Researcher: The target is a peroxiredoxin family protein from Paenarthrobacter: MIALDTTLPALDVNDASGNTLNLKDFAGQSSVLIYFMRTSTCQVCVNHVRDLGKHKAELDAHGITVLVAIPEGAEAVAKWQAKSGSPFIGISAPSGSTHAEFGLNKKIFGSMQETGVVLADASGRVRYTRSAVIATGAYNWEELYSAMKEHLPLAA

The starting design is an 85-residue minibinder: SLAELARRLRAPVRRIVRALRRGDEARVRRIVRRELREIGPNEAGLEVLMRKMLEALARFPPRDAARYERTFRRIFAQSFDEVFQ

In silico complex, binder last:
């Protein structure tokens, strides 16, 4: 897992429409929360993203851009974005793996993609991480919210 | 121990392989789910199961081995999500 107090990697990603953005460009612009799905259709992951959606007001109050990293690539991002009804931005790497760049590896002889959450402040510095092989352990709102309050000022 | 688990898994692995050869995915799923529940959310134990399966499937001609492996990995991932949900 990516270490606390390190900077978000200079990684190009694509959204569901094929627009490219680089994760380092959030520095100086906004805080970033990335939820890393095990797969785009994993029900536990879908439920976590839905729960994050219930907290959108708190996320917005802290000036957080929320990204949902999907390991299956561009077609899966487009399908997830269209189906989910999520207010968040689905992303994938055009090649390679967003997950691997954050130290989330495939486990159990390549059978299970690790999942998790990364929170970076507006300077691009990682302030909170959580990871799990079993997707139910990838997300804890109370823990995340405490990190948000500690490290992210309320937006103006 | 992991060595004890590997020995205990010999019979389930043989039964899964037989079910894969017959195309009986329902039986594969049933056995896999039982073994996942017995091993629990234990990464090392689940790795032993996957390793034993890959070793067993490597004995078949490459085309058959690849087909059985693809089916097993799909059922394993689905069963994992359902059991540890």
């Amino acid at each position: 897992m990516i270490a606390l107090d390190t900077t978000l990697p200079a990684l190009d990603v694509n959204d569901a429409s094929g627009n490219t953005l680089n994760l380092k460009d959030f520095a100086g612009q906004s805080s970033v929360l990335i939820y890393f799905m095990r797969t785009s259709t994993c029900q536990v992951c879908v439920n976590h993203v839905r729960d994050l959606g219930k907290h959108k007001a708190e996320l917005d109050a802290h000036g957080i851009t929320v990204l949902v990293a999907i390991p299956e690539g561009a077609e899966a991002v487009a399908k997830w974005q269209a189906k989910s009804g999520s207010p968040f931005i689905g992303i994938s790497a055009p090649s390679g793996s967003t997950h691997a760049e954050f130290g989330l590896n495939k486990k159990i002889f390549g059978s299970m993609q690790e999942t998790g959450v990364v929170l970076a402040d507006a300077s691009g510095r990682v302030r909170y991480t959580r990871s799990a092989v079993i997707a139910t352990g990838a997300y804890n709102w109370e823990e995340l919210y405490s990190a948000m309050k500690e490290h992210l000022p309320l937006a103006a | 121990s992991l060595a004890e688990l590997a020995r205990r898994l010999r019979a389930p692995v043989r039964r899964i392989v037989r079910a894969l050869r017959r195309g009986d995915e329902a039986r594969v799923r049933r056995i896999v789910r039982r073994e996942l529940r017995e091993i629990g959310p234990n990464e090392a134990g689940l790795e032993v199961l996957m390793r034993k399966m890959l070793e067993a499937l490597a004995r078949f001609p490459p085309r058959d081995a690849a087909r059985y492996e693809r089916t097993f990995r799909r059922i394993f991932a689905q069963s994992f999500d359902e059991v540890f949900q």

Where do they meet?

Modeller: Mostly at target loops. Binder helices 3 and 4 cover the target's hydrophobic Ile108, Phe109, Met112 and Ile134, with polar links to its Ser111 and Arg38. Every structure and binding outcome here is computed, not measured.

Researcher: Does E47P/M50E/F80A help, hurt or change nothing?

Modeller: It is predicted to hurt, and no reliable complex emerges. In the baseline, our best design so far, binder Glu47 and Met50 lie against target Ile108 and Phe109, and binder Phe80 against target Met112 and Ile134. Proline could distort helix 3, glutamate brings charge to a greasy patch, and alanine removes bulk. Any might be responsible.

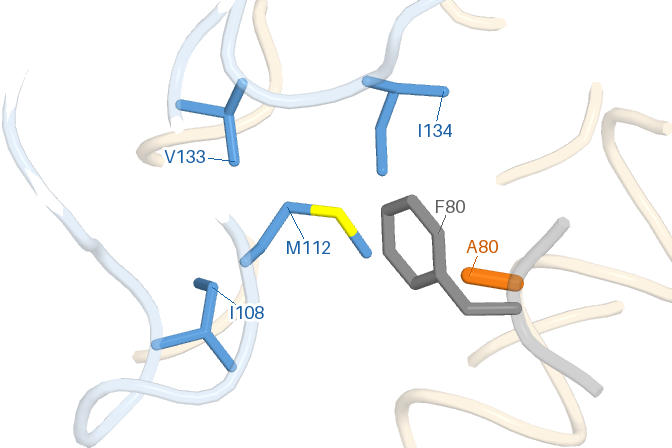
F80A beside target Ile108, Met112, Val133 and Ile134, with the old side chain gray, the new one orange and target residues blue. In every panel, a dashed line is a polar contact in that particular model; the description keeps to bonds found in a majority of the models.

Researcher: Is R15E likely to strengthen binding?

Modeller: No, it is predicted to be about neutral. Neither arginine nor glutamate at this helix 1 position steadily touches the target, which may explain why reversing the charge matters little. Binder Pro41 loses its contact with target Ile134 at no evident cost. The baseline stays.

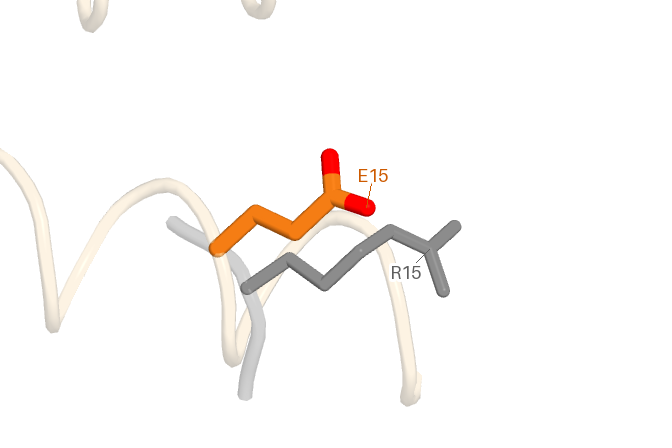
R15E, with no target residue near enough to draw.

Researcher: How is binding affected by E43M/L46R/M50W/R51K?

Modeller: Negatively, in the prediction, and the candidate has no dependable placement. These helix 3 residues normally line a target loop: Glu43 meets target Lys107 and nearby Val133, while Leu46, Met50 and Arg51 together cover target Ile108 and Phe109. Charge at 46 or bulk at 50 may fit poorly, but neither is isolated.

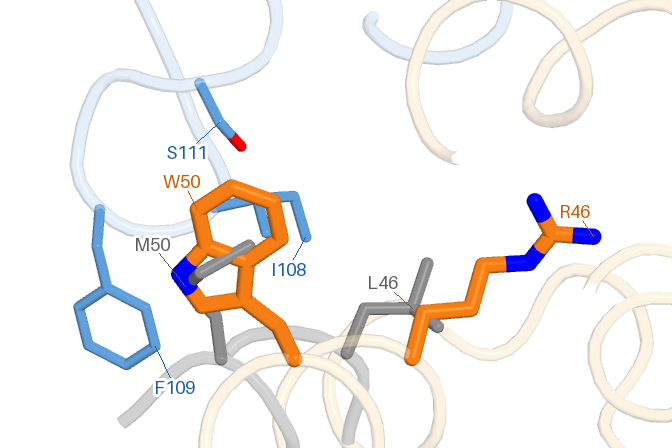
M50W and L46R near target Ile108, Phe109 and Ser111.

Researcher: Is L54M predicted to improve on the baseline?

Modeller: No, it is a predicted step backward. Binder Leu54, on helix 3, rests against target Phe109, and with methionine the binding arrangement becomes uncertain. Both are hydrophobic, so I infer that leucine's branched shape suits that ring better.

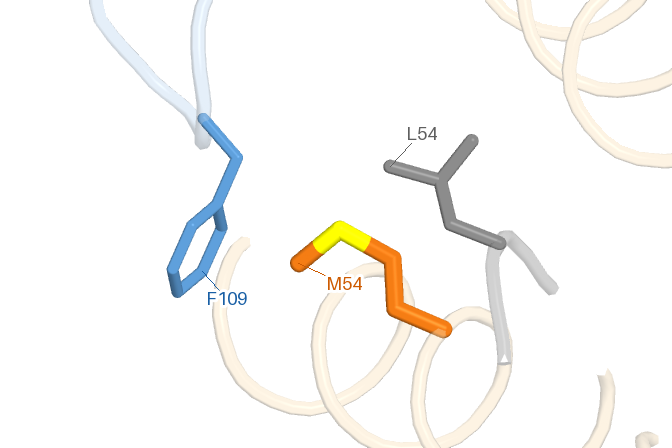
L54M beside target Phe109.

Researcher: How do you rate E47K/F76R/F80Y?

Modeller: It is expected to hurt, and its contacts cannot be assigned with confidence. Lysine reverses the binder's charge beside target Ile108 and Phe109. On helix 4, arginine replaces a ring nestled against target Ile108, Ser111 and Met112, while tyrosine adds a hydroxyl near target Met112 and Ile134. The extra polarity may be costly on this largely nonpolar surface.

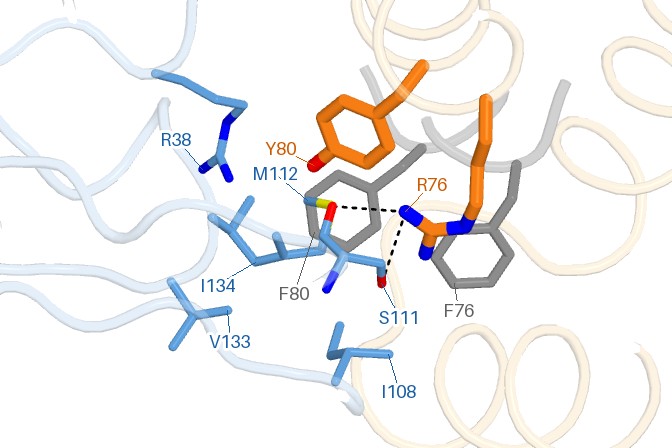
F80Y and F76R among target Arg38, Ile108, Ser111, Met112, Val133 and Ile134.

Researcher: Is E43D/E47I/M50L/D81V likely to bind more tightly?

Modeller: No, weaker binding is predicted, with no trustworthy arrangement. The helix 3 replacements reshape the face that meets target Lys107, Ile108 and Phe109. On helix 4, valine cannot keep binder Asp81's salt bridge to target Arg38. That loss is a plausible cause, though the effects cannot be separated.

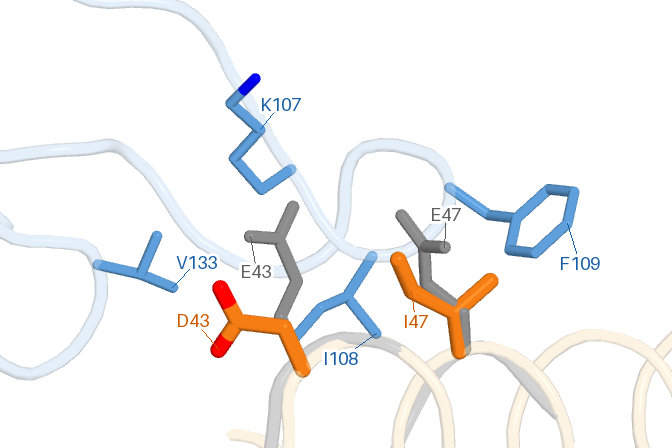
E43D and E47I, overlaid on the baseline's pose, near target Lys107, Ile108, Phe109 and Val133.

Researcher: What does M50R alone do to binding?

Modeller: It weakens predicted binding. Binder Met50 offers a nonpolar side chain to target Ile108 and Phe109, whereas the arginine candidate finds no convincing fit. Burying a charge there probably costs too much, because it must shed water.

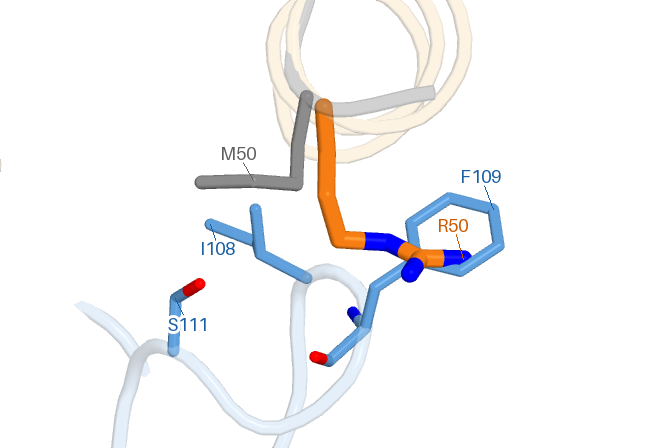
M50R, overlaid on the baseline's pose, near target Ile108, Phe109 and Ser111.

Researcher: Would F80M be an improvement on the baseline?

Modeller: Yes, a large predicted improvement, and it becomes the baseline. On helix 4, methionine touches target Met112 and Ile134 just as phenylalanine does, while binder Pro41 slips away from target Ile134. The contacts alone don't explain the gain. Perhaps a flexible chain settles between those residues more easily than a rigid ring.

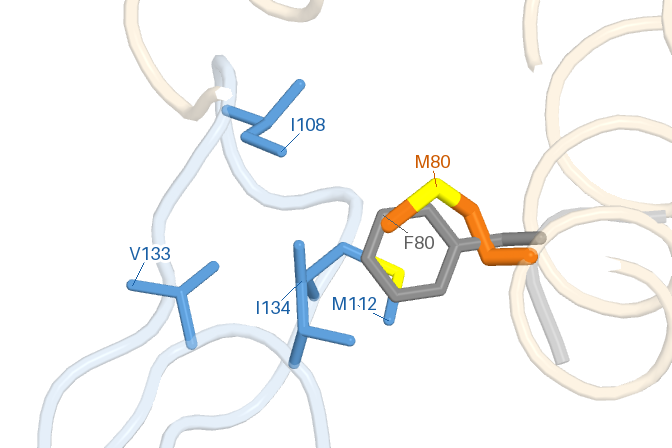
F80M beside target Ile108, Met112, Val133 and Ile134.

Researcher: Is M50R/F76I/M80A/F84M helpful, harmful or neutral?

Modeller: Very harmful, by prediction, leaving no credible complex. The original side chains together cover target Ile108, Phe109, Met112 and Ile134. This candidate repeats the arginine that is unfavorable alone and trims or reshapes the hydrophobic face of helix 4, so both helices may lose their fit.

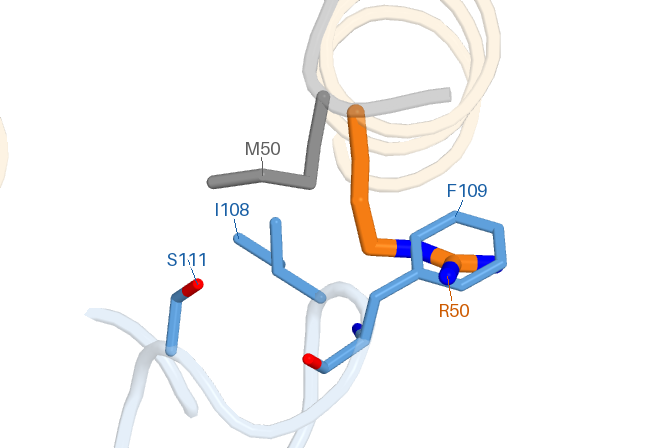
M50R, superimposed on the baseline's pose, with target Ile108, Phe109 and Ser111.

Researcher: Is D81P likely to strengthen binding?

Modeller: No, it is expected to weaken it greatly, and the binder's placement becomes unclear. Proline cannot supply binder Asp81's salt bridge to target Arg38. It also lacks the backbone amide hydrogen that helices use, so it may disturb helix 4.

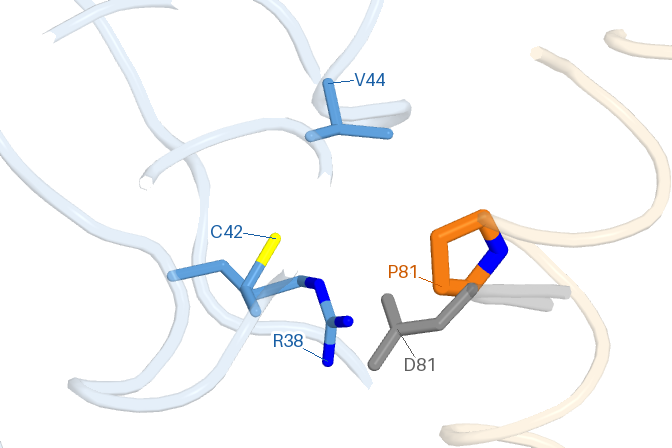
D81P near target Arg38, Cys42 and Val44.

Researcher: How does binding respond to E47F?

Modeller: Predicted binding falls sharply. Binder Glu47 lies against both target Ile108 and Phe109, but phenylalanine keeps only Phe109, while binder Glu43 picks up Ile108. Glutamate's slender carbon stem may fit where a ring cannot. A hydrophobic patch doesn't automatically reward a greasier partner.

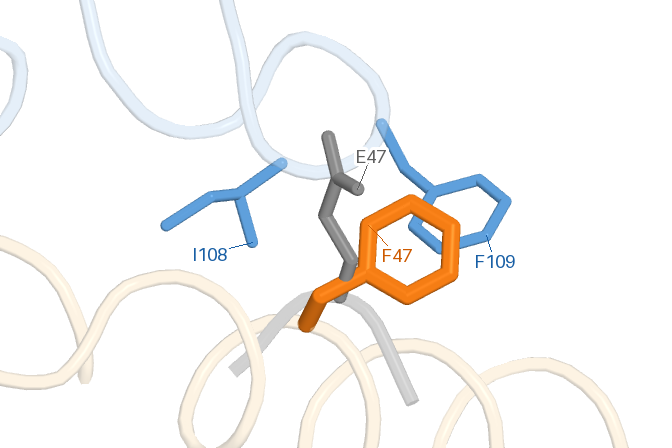
E47F beside target Ile108 and Phe109.

Researcher: Is R73F predicted to beat the baseline?

Modeller: No, the prediction is a long step backward, without a reliable docking position. Binder Arg73, on helix 4, hydrogen-bonds to target Ser111 and the backbone of target Phe109. Phenylalanine's side chain can do neither, suggesting that these bonds help anchor the loop.

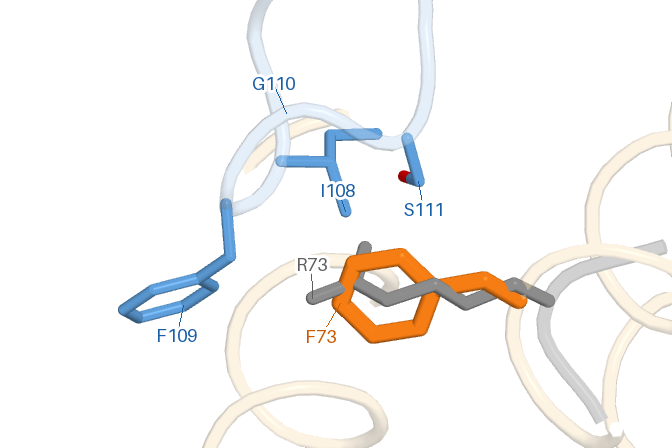
R73F near target Ile108, Phe109, Gly110 and Ser111.

Researcher: What is your rating of D81W?

Modeller: It hurts modelled binding badly. Tryptophan leans on target Arg38 and Cys42, but the salt bridge to Arg38 disappears, and binder Phe76 loses target Met112. Added bulk seems a poor substitute for charge pairing, consistent with the valine and proline candidates at this position.

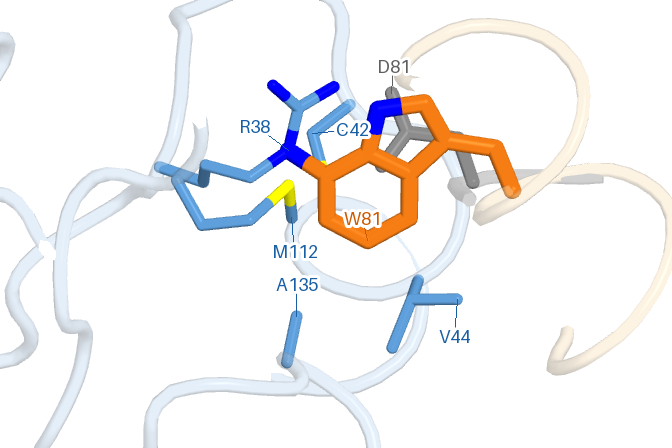
D81W among target Arg38, Cys42, Val44, Met112 and Ala135.

Researcher: Is P41R/L46A/E47L/M50F likely to tighten binding?

Modeller: No, far weaker binding is predicted, and the new contacts are uncertain. Binder Pro41, in a loop, only grazes target Ile134, while the other positions form helix 3's surface against target Ile108 and Phe109. Shrinking residue 46 while reshaping its neighbors may spoil that fit, but no single replacement can be blamed.

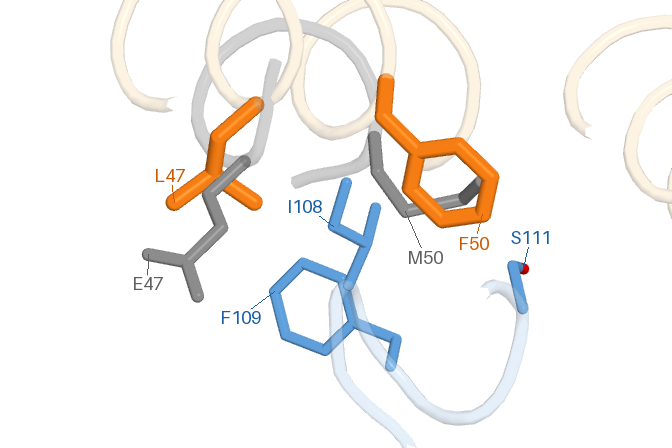
M50F and E47L near target Ile108, Phe109 and Ser111.

Researcher: How is binding affected by L46I/F60V/F84E?

Modeller: Positively, in the prediction, and all three replacements join the baseline. Binder Ile46 keeps leucine's contact with target Ile108, and loop position 60 has no steady target contact before or after. On helix 4, Glu84 retains phenylalanine's contact with target Ile134, adding a salt bridge to target Arg38 and a hydrogen bond to target Ala135's backbone.

Elsewhere, binder Gln85 gains target Gln43, while binder Phe76 and Met80 lose target Ile108 and Ile134, respectively. Glu84's polar links are a plausible explanation, though it never appears alone.

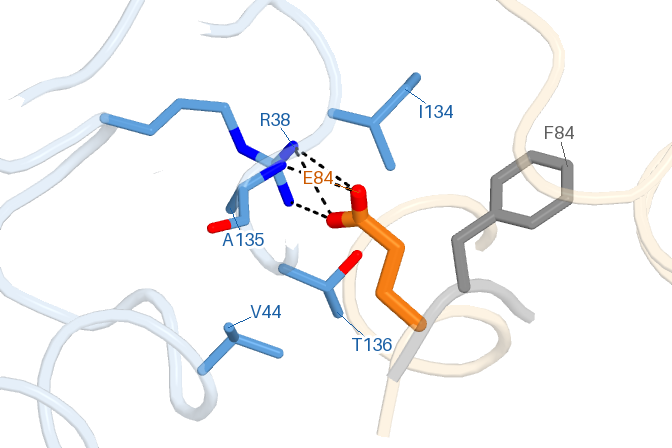
F84E among target Arg38, Val44, Ile134, Ala135 and Thr136.

Researcher: Is S1N/E4Y/P41Q/A58R predicted to improve on that baseline?

Modeller: Yes, it is a predicted improvement and is carried forward whole. Where binder Pro41 only brushes target Ile134, Gln41 rests against it and target Thr136, also hydrogen-bonding to the threonine. Binder positions 1, 4 and 58, at the N-terminus and in helices 1 and 3, make no lasting target contact either way. Glutamine's reach and amide may account for the gain, though the others could contribute indirectly.

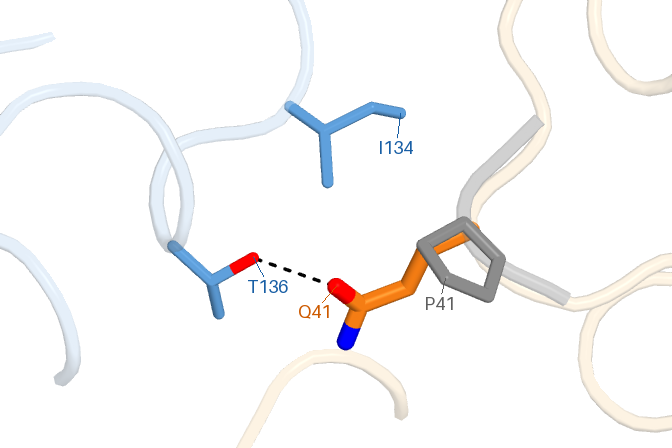
P41Q beside target Ile134 and Thr136.

Researcher: Which design is best overall?

Modeller: That last candidate, carrying S1N/E4Y/P41Q/L46I/A58R/F60V/F80M/F84E. It is predicted to bind far better than the start, with a confidently modelled interface: NLAYLARRLRAPVRRIVRALRRGDEARVRRIVRRELREIGQNEAGIEVLMRKMLEALRRVPPRDAARYERTFRRIFAQSMDEVEQ

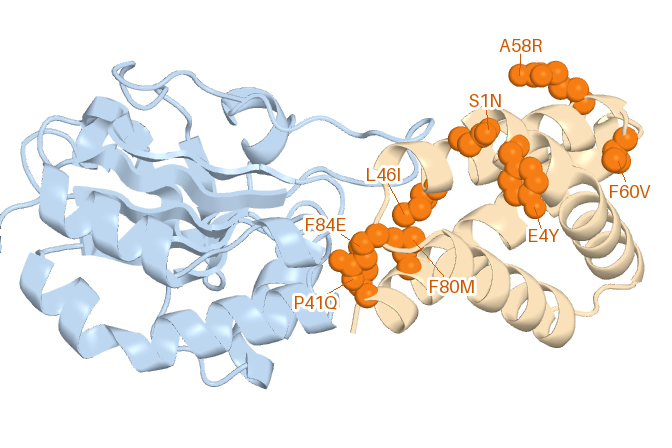
The final complex, with the target pale blue, the binder pale orange and side chains that differ from the start as orange spheres.

Researcher: What does this target want from a binder?

Modeller: The predictions favor a closely fitted surface around target Ile108 and Phe109: binder isoleucine or leucine at 46, Met50, Leu54 and the carbon stems of Glu47 and Arg51. Against target Met112, they favor binder Phe76 and especially a flexible methionine at 80.

Around that core, they favor polar partners: binder Arg73 for target Ser111 and the Phe109 backbone, and binder Asp81 for target Arg38. Binder Glu84, also pairing with Arg38, and binder Gln41, reaching target Thr136, look useful, although their support comes from combined replacements.

They disfavor charge at binder position 50, phenylalanine at 47 or 73, methionine at 54, and losing the acid at 81.